# Designing a minibinder against a molybdenum cofactor guanylyltransferase

Our target is a probable molybdenum cofactor guanylyltransferase from the Aquificaceae, or possibly one domain of it.

Here is the target: MECFILAGGQSRRFGEDKILYKLGSKRTIDYIIEEAQKVCDKVFIVAKDREKFKDLHIPVLEDLLPFQAPIVGVYTALKSSGSKEVLILTGDMPLVKKEVLKLLMDSYSSPVTLFSINGKLYPLTAIYSTEILKALEEYIALGKRSLVGFLENVPCKVITEESVKPVDPELASFINMNTREDLSLLLEKIR

And here is our starting binder, 63 residues long: SEEERKADETIRRLRELAREAGFKDPEEKARALLAELAREPVPNLSPENEERIAREYEKLLRQ

The two are predicted to dock like this:
Amino acid sequence: MECFILAGGQSRRFGEDKILYKLGSKRTIDYIIEEAQKVCDKVFIVAKDREKFKDLHIPVLEDLLPFQAPIVGVYTALKSSGSKEVLILTGDMPLVKKEVLKLLMDSYSSPVTLFSINGKLYPLTAIYSTEILKALEEYIALGKRSLVGFLENVPCKVITEESVKPVDPELASFINMNTREDLSLLLEKIR
Amino acid sequence: SEEERKADETIRRLRELAREAGFKDPEEKARALLAELAREPVPNLSPENEERIAREYEKLLRQ
Repeated sequence: MECFILAGGQSRRFGEDKILYKLGSKRTIDYIIEEAQKVCDKVFIVAKDREKFKDLHIPVLEDLLPFQAPIVGVYTALKSSGSKEVLILTGDMPLVKKEVLKLLMDSYSSPVTLFSINGKLYPLTAIYSTEILKALEEYIALGKRSLVGFLENVPCKVITEESVKPVDPELASFINMNTREDLSLLLEKIR
Repeated sequence: SEEERKADETIRRLRELAREAGFKDPEEKARALLAELAREPVPNLSPENEERIAREYEKLLRQ
């Protein structure tokens, strides 16, 4: 399965390059790439600014659309992939575990499989079928930008924390890195 | 700047496409404009220039 890591977002508290910031001995993005490589056949970066990632040893794809929304990264992955489905990962969750990704892949049911953790959806740690591409294109073409809004009209299989906790008891895979202070908390969990 | 010139060119292409094609169906127009954006992406756009393109796209949809 091909994996697409979405690196297009910026945190105002981090500036432009939060996923290139060091978290212990490696950059945030390096943790995500290495974990994804353990379970995926190919790993891609999707970004607005290709030059920021020129030193990585994996392909970097440019966002296909000039809209500032996560749905653009999902669109870019689906449009660029030659596979029937794609695994989407956010660059904002550096502690994602291969066991959680395996759970996602083993649980996959077309057209979309994603997590709900403590009542919150995680549509950027999810598998999307390329069969939704036409519907997604039409949604975006009409000026709509909400990924969650799109998914309200799509059959979704949802994996909850009850299924995740046996392989990730602390739900570390779903911890967002939003601030530089989060780096300190994340460092406590890195092995 | 070169980035600004590329953004201006993208806007020009959208305007020409919207004018020339004589679309009968708003969905057909929307699909054609989106396809044009995806055909020739402009790398490394500032947020301001991305917003400019996005606003023009949305304006053309409403015409």

On one side of the target's site, K48 sits near the stretch from E62 to Q68, which is mostly loop. On the other are Y75 and a helix bearing E137, I140, A141 and L142, followed by a loop with G143 and R145. The binder faces this surface with helix 2, helix 3 and the loop between them.

Every structure and effect we discuss is predicted by a structural model, plausible but unverified by experiment. Each trial mutates the best design so far, which we call the baseline, and is compared with it.

## Around the binder's loop

We begin with E36L, in helix 2. Scored against the target, this variant shows a predicted gain in affinity. Neither side chain makes steady contact with the target. Elsewhere, the binder's E50 comes to rest against the target's Q68, while the binder's P47 loses its backbone hydrogen bond to that residue. These shifts don't clearly explain the gain, but L36 joins the baseline.

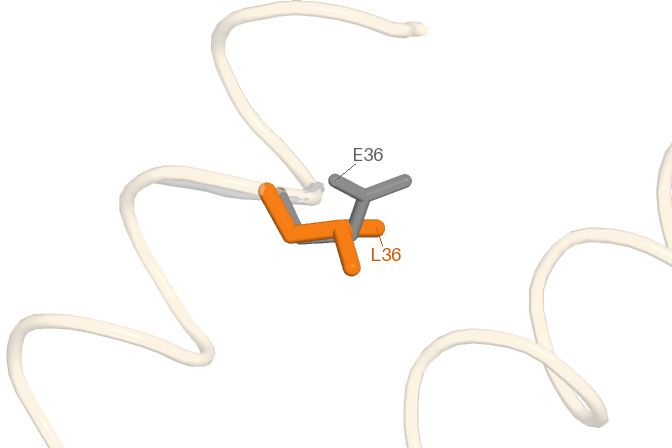
E36L has no target residue close enough to draw; in these close-ups the old side chain is gray, the new one orange and target residues blue. Here and below, any dashes link polar atoms that lie close in one sampled model; only those that persist from model to model count as bonds in the text.

Next is A54Q, in helix 3, and the likely effect is that binding gets weaker. Both residues touch the target's F67, so the longer, polar glutamine gains no new partner. A small nonpolar group may simply suit that ring better. We keep alanine.

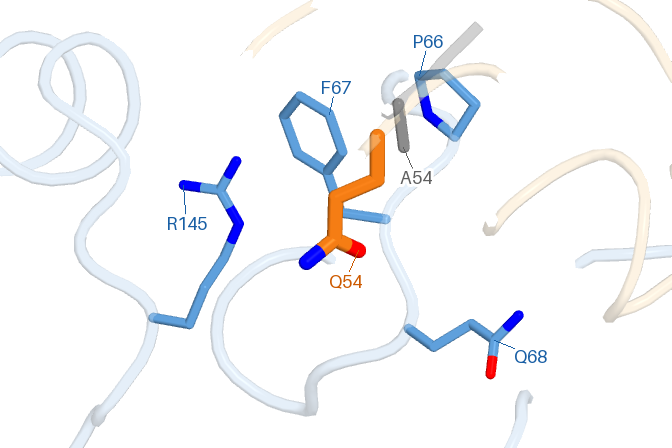
A54Q with the target's P66, F67, Q68 and R145.

Now take V42T and P43G, in the loop. Predicted binding drops sharply. Threonine reaches the target's P66, which valine did not steadily touch. Proline grazed the target's E62, and glycine only skims that residue and its neighbours, while the binder's E50 loses Q68. Trading rigid proline for flexible glycine may loosen the loop, though we can't separate the mutations. Neither stays.

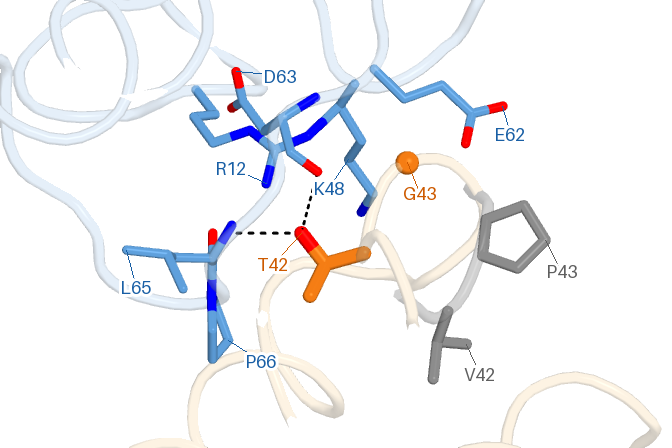
V42T and P43G, with the old binder laid onto the new pose, near the target's K48, E62, D63 and P66.

## Helix 3 and the target's A141 and L142

The binder bearing Y57I and L61V is predicted to stick far worse than the baseline. The model can no longer place it reliably. In the baseline, Y57 lies against the target's F67 and A141 and hydrogen-bonds to the A141 backbone, while L61 meets the target's L142. Isoleucine has neither tyrosine's ring nor its hydroxyl, a plausible cause, although both positions change at once. We discard the pair.

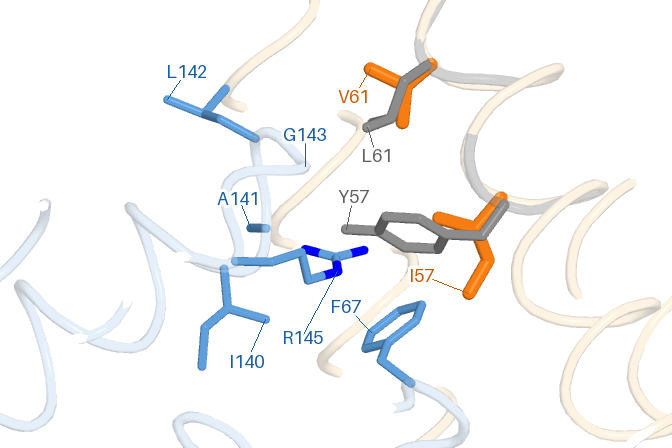
Y57I and L61V, laid onto the earlier design's pose, with the target's F67, A141, L142 and R145.

L61E, on its own, gives a large predicted loss in affinity. Again the binder's placement becomes uncertain. We have swapped a leucine resting on the target's L142 for a carboxylate, and a charge is presumably costly against that greasy partner. Leucine stays.

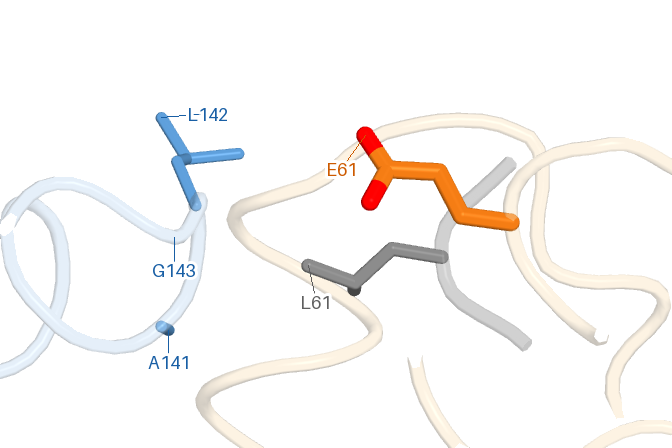
L61E, laid onto the earlier design's pose, with the target's A141, L142 and G143.

## The face of helix 2

With A30L in helix 2 and N44Y in the loop, binding is expected to get much weaker. No dependable arrangement emerges. The original A30 sits against the target's A141, and N44 brushes its K48 to E51 stretch and E62. Both replacements are larger, so either could crowd the interface. The baseline stands.

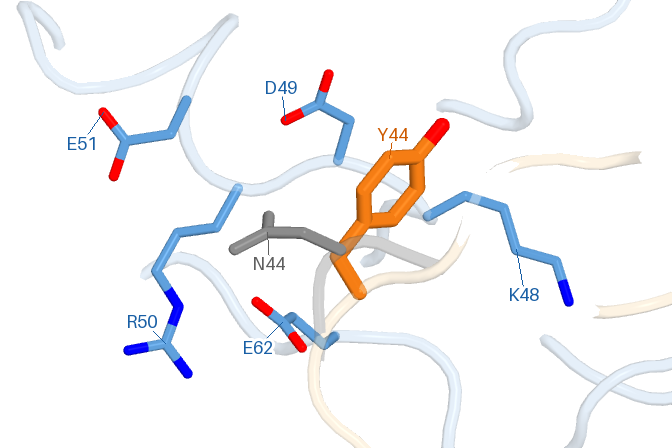
N44Y, laid onto the earlier design's pose, with the target's K48, D49, R50, E51 and E62.

Given A30I and A38Q, both in helix 2, predicted binding falls steeply. The model is again unsure where the binder sits. One alanine met the target's A141, and the other lay just within reach of its L64, L65 and Y75. There may be little room at these positions, but we can't tell which mutation matters. Both alanines remain.

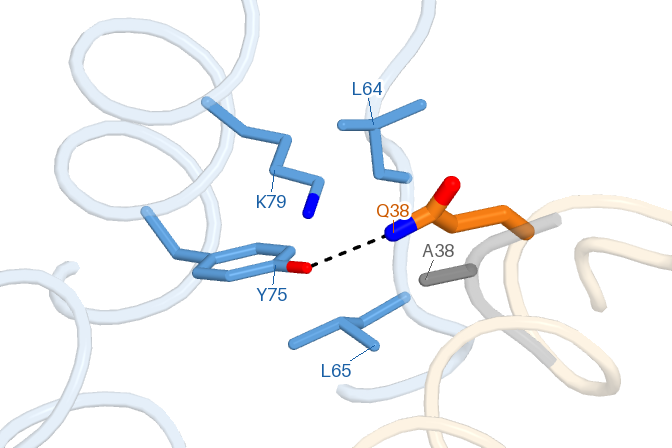
A38Q with the target's L64, L65, Y75 and K79.

Now combine L34F in helix 2 with E50K in helix 3. This binder is predicted to stick better than the baseline. Phenylalanine keeps leucine's contacts with the target's L65, E137, I140 and A141, and adds Y75, so the ring seems to fill this largely hydrophobic patch more fully.

At position 50, glutamate had a salt bridge to the target's K48 and a hydrogen bond to Q68. Lysine instead pairs with the target's E62 and hydrogen-bonds to the K48 backbone, still touching P66. The binder's V42 also settles against P66. Either mutation could be responsible, and both go forward.

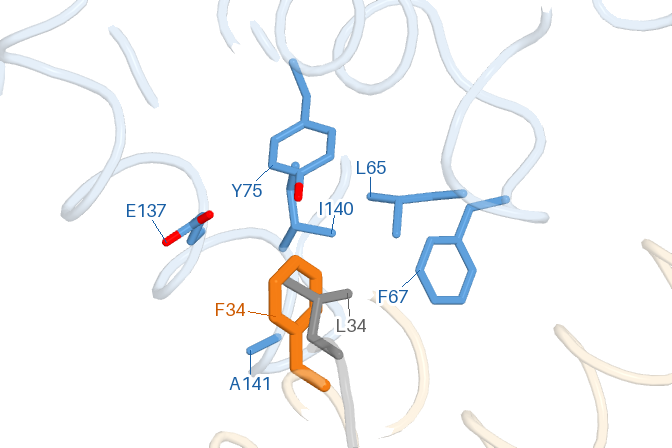
L34F with the target's L65, F67, Y75, E137, I140 and A141.

Next, F34M with L45W in the loop shows a computed loss in affinity. Methionine holds on to the target's L65, I140 and A141 but gives up Y75 and E137. Tryptophan, for all its size, only grazes the target's E62, as leucine did, and the salt bridge from the binder's K50 disappears. The result fits a preference for a ring at 34 without proving it. We take neither mutation.

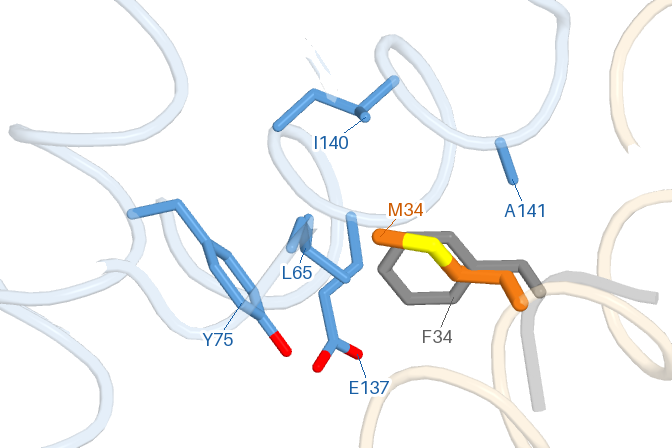
F34M with the target's L65, Y75, E137, I140 and A141.

The likely effect of R31K, in helix 2, is that binding gets neither stronger nor weaker. Arginine forms a salt bridge with the target's E138, and lysine stays in contact without it. That bridge therefore seems to contribute little. The baseline keeps arginine.

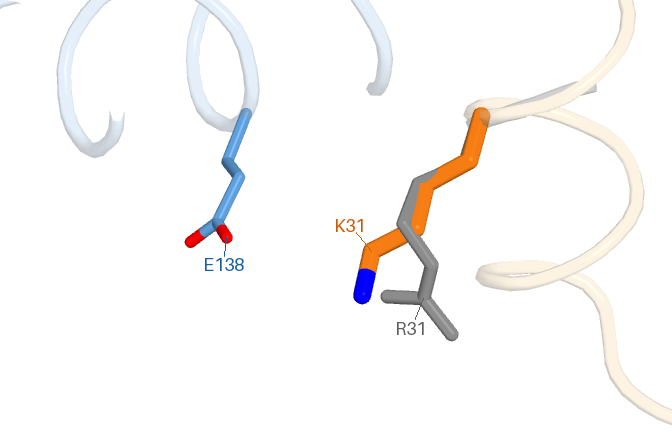
R31K with the target's E138.

With E27D and R31V, both in helix 2, modelled binding drops a long way. The binder has no trustworthy position on the target. E27 had leaned on the target's L142, and R31 on E138. Both replacements are shorter and less favourable in a helix, so lost reach or a less stable helix could be the cause. We set both aside.

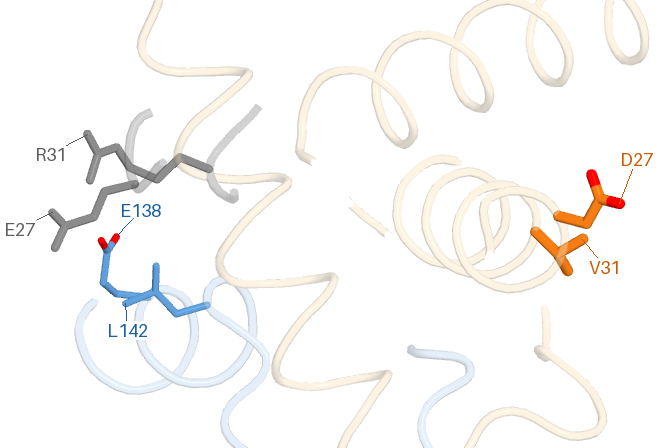
E27D and R31V, laid onto the earlier design's pose, with the target's E138 and L142.

## Across the site, from K48 to R145

The binder bearing K50R and L61V is predicted to stick about as well as the baseline. Arginine keeps the hydrogen bond to the target's K48 backbone and the contact with P66, but lacks the E62 salt bridge. Valine leaves the target's L142 and only brushes A141. The binder's A30 also loses A141, and its V42 loses P66.

The contacts don't explain why this costs so little. Still, valine at 61 is tolerated here, which points toward Y57I as the likelier problem in our earlier pair. The baseline is unchanged.

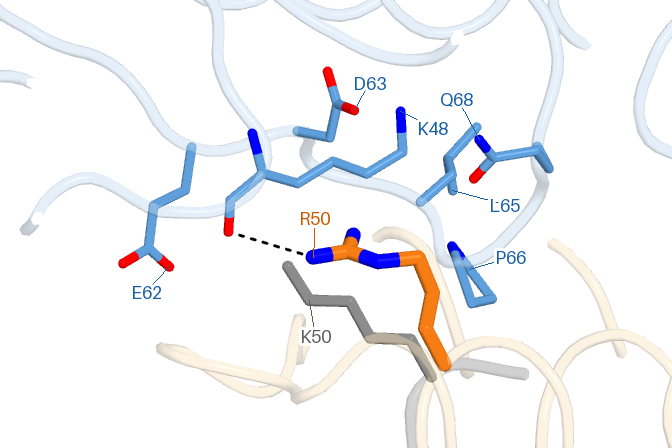
K50R with the target's K48, E62, P66 and Q68.

A30Q with E58N, in helix 3, brings a large predicted loss in affinity. Alanine sits snugly against the target's A141 and L142, whereas glutamine hardly reaches them. At 58, a salt bridge to the target's R145 becomes a neutral hydrogen bond. The binder's Y57 also loses its packing against A141, and K50 its salt bridge, suggesting that the fit shifts across the site. Neither mutation is kept.

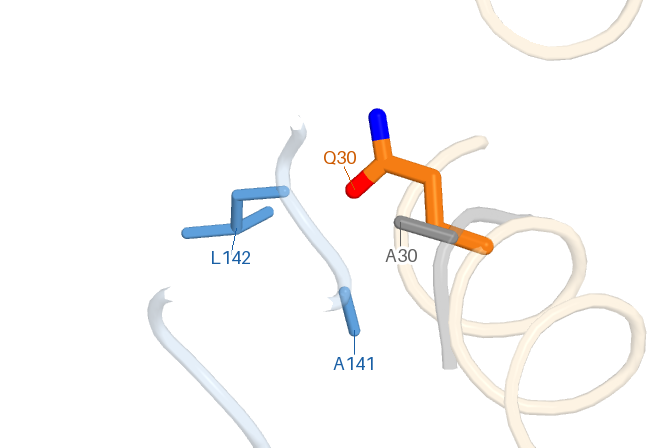
A30Q with the target's A141 and L142.

With A30F and R31N, binding is expected to get far weaker. The model finds no convincing placement. A bulky ring replaces the alanine facing the target's A141 and L142, and a short, neutral asparagine replaces the arginine that reached E138. Crowding at 30 would fit our other trials there, although each includes a second mutation. We keep the baseline.

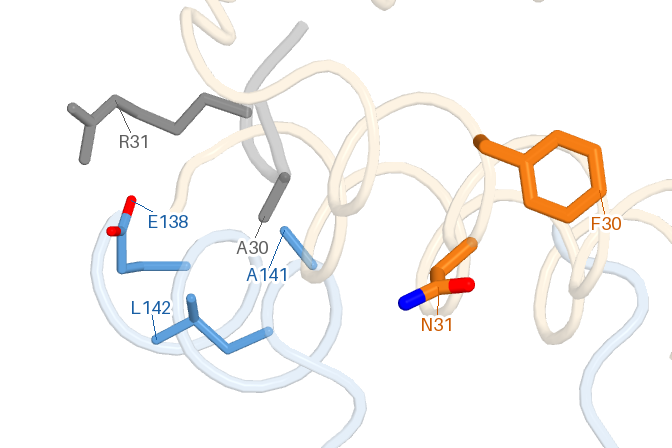
A30F and R31N, laid onto the earlier design's pose, with the target's E138, A141 and L142.

Given P43L and K50D, predicted binding rises. Leucine rests against the target's E62, which proline only skimmed. Aspartate gives up lysine's links to E62 and the K48 backbone, forms a salt bridge with K48 itself, and stays against P66. The binder's V42 loses P66.

Notice that position 50 can find a partner with either charge, because the target offers both K48 and E62. We can't divide the credit, and both mutations enter the baseline.

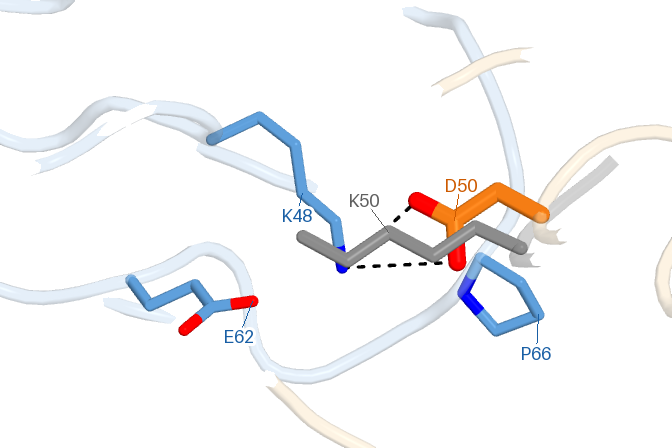
K50D with the target's K48, E62 and P66.

For F34L with L61A, the prediction is a binder that sticks far worse than the baseline. Leucine at 34 trades the target's Y75 for F67, although the binder's A38 now touches Y75. Alanine at 61 makes no steady contact, and the binder's A30 loses the target's L142. Thinner hydrophobic packing at both positions is a reasonable explanation. We keep F34 and L61.

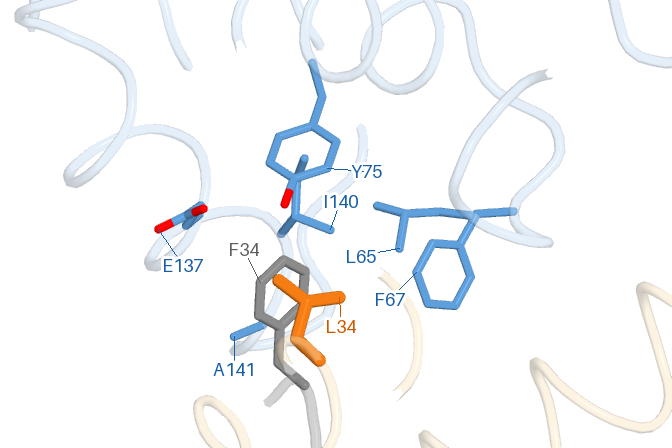
F34L with the target's L65, F67, Y75, E137, I140 and A141.

## The whole interface

Our best design carries L34F, E36L, P43L and E50D relative to the start. It is predicted to bind far better, and the model is confident of its interface.

Here is its sequence: SEEERKADETIRRLRELAREAGFKDPEEKARALFALLAREPVLNLSPENDERIAREYEKLLRQ

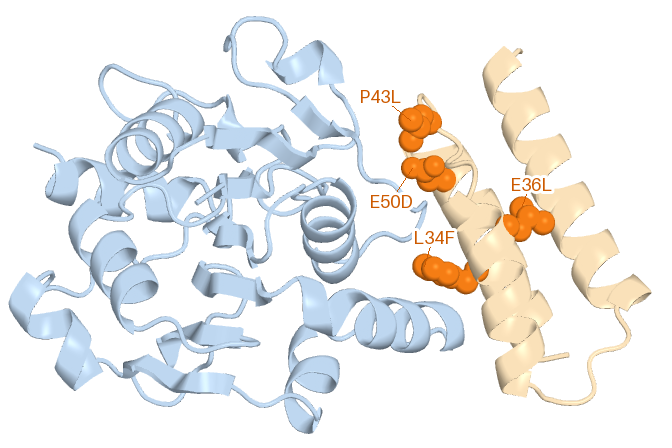
The final complex, with the target pale blue, the binder pale orange and side chains that differ from the start as orange spheres.

So what does this target want? The predictions favor a largely hydrophobic face. On helix 2, that means a small residue at 30 against the target's A141 and L142, and an aromatic ring at 34 spanning its L65, Y75, E137, I140 and A141. On helix 3, they favor alanine at 54 beside the target's F67, tyrosine at 57 to meet F67 and the A141 backbone, and a medium-sized hydrophobic residue at 61 facing L142. The binder's L37 and I53 also cover the target's P66, though we never vary them.

Around that face, the favored design has acids at 50 and 58 paired with the target's K48 and R145, although lysine also serves at 50. It keeps long side chains at 27 and 31, has leucine at 43 against the target's E62, and benefits from leucine at 36 for reasons the contacts leave unclear.

The predictions argue most directly against a negative charge at 61 and glutamine at 54. From paired mutations, and so less certainly, they also discourage bulk at 30, shrinking 34 or 57, alanine at 61 and glycine at 43.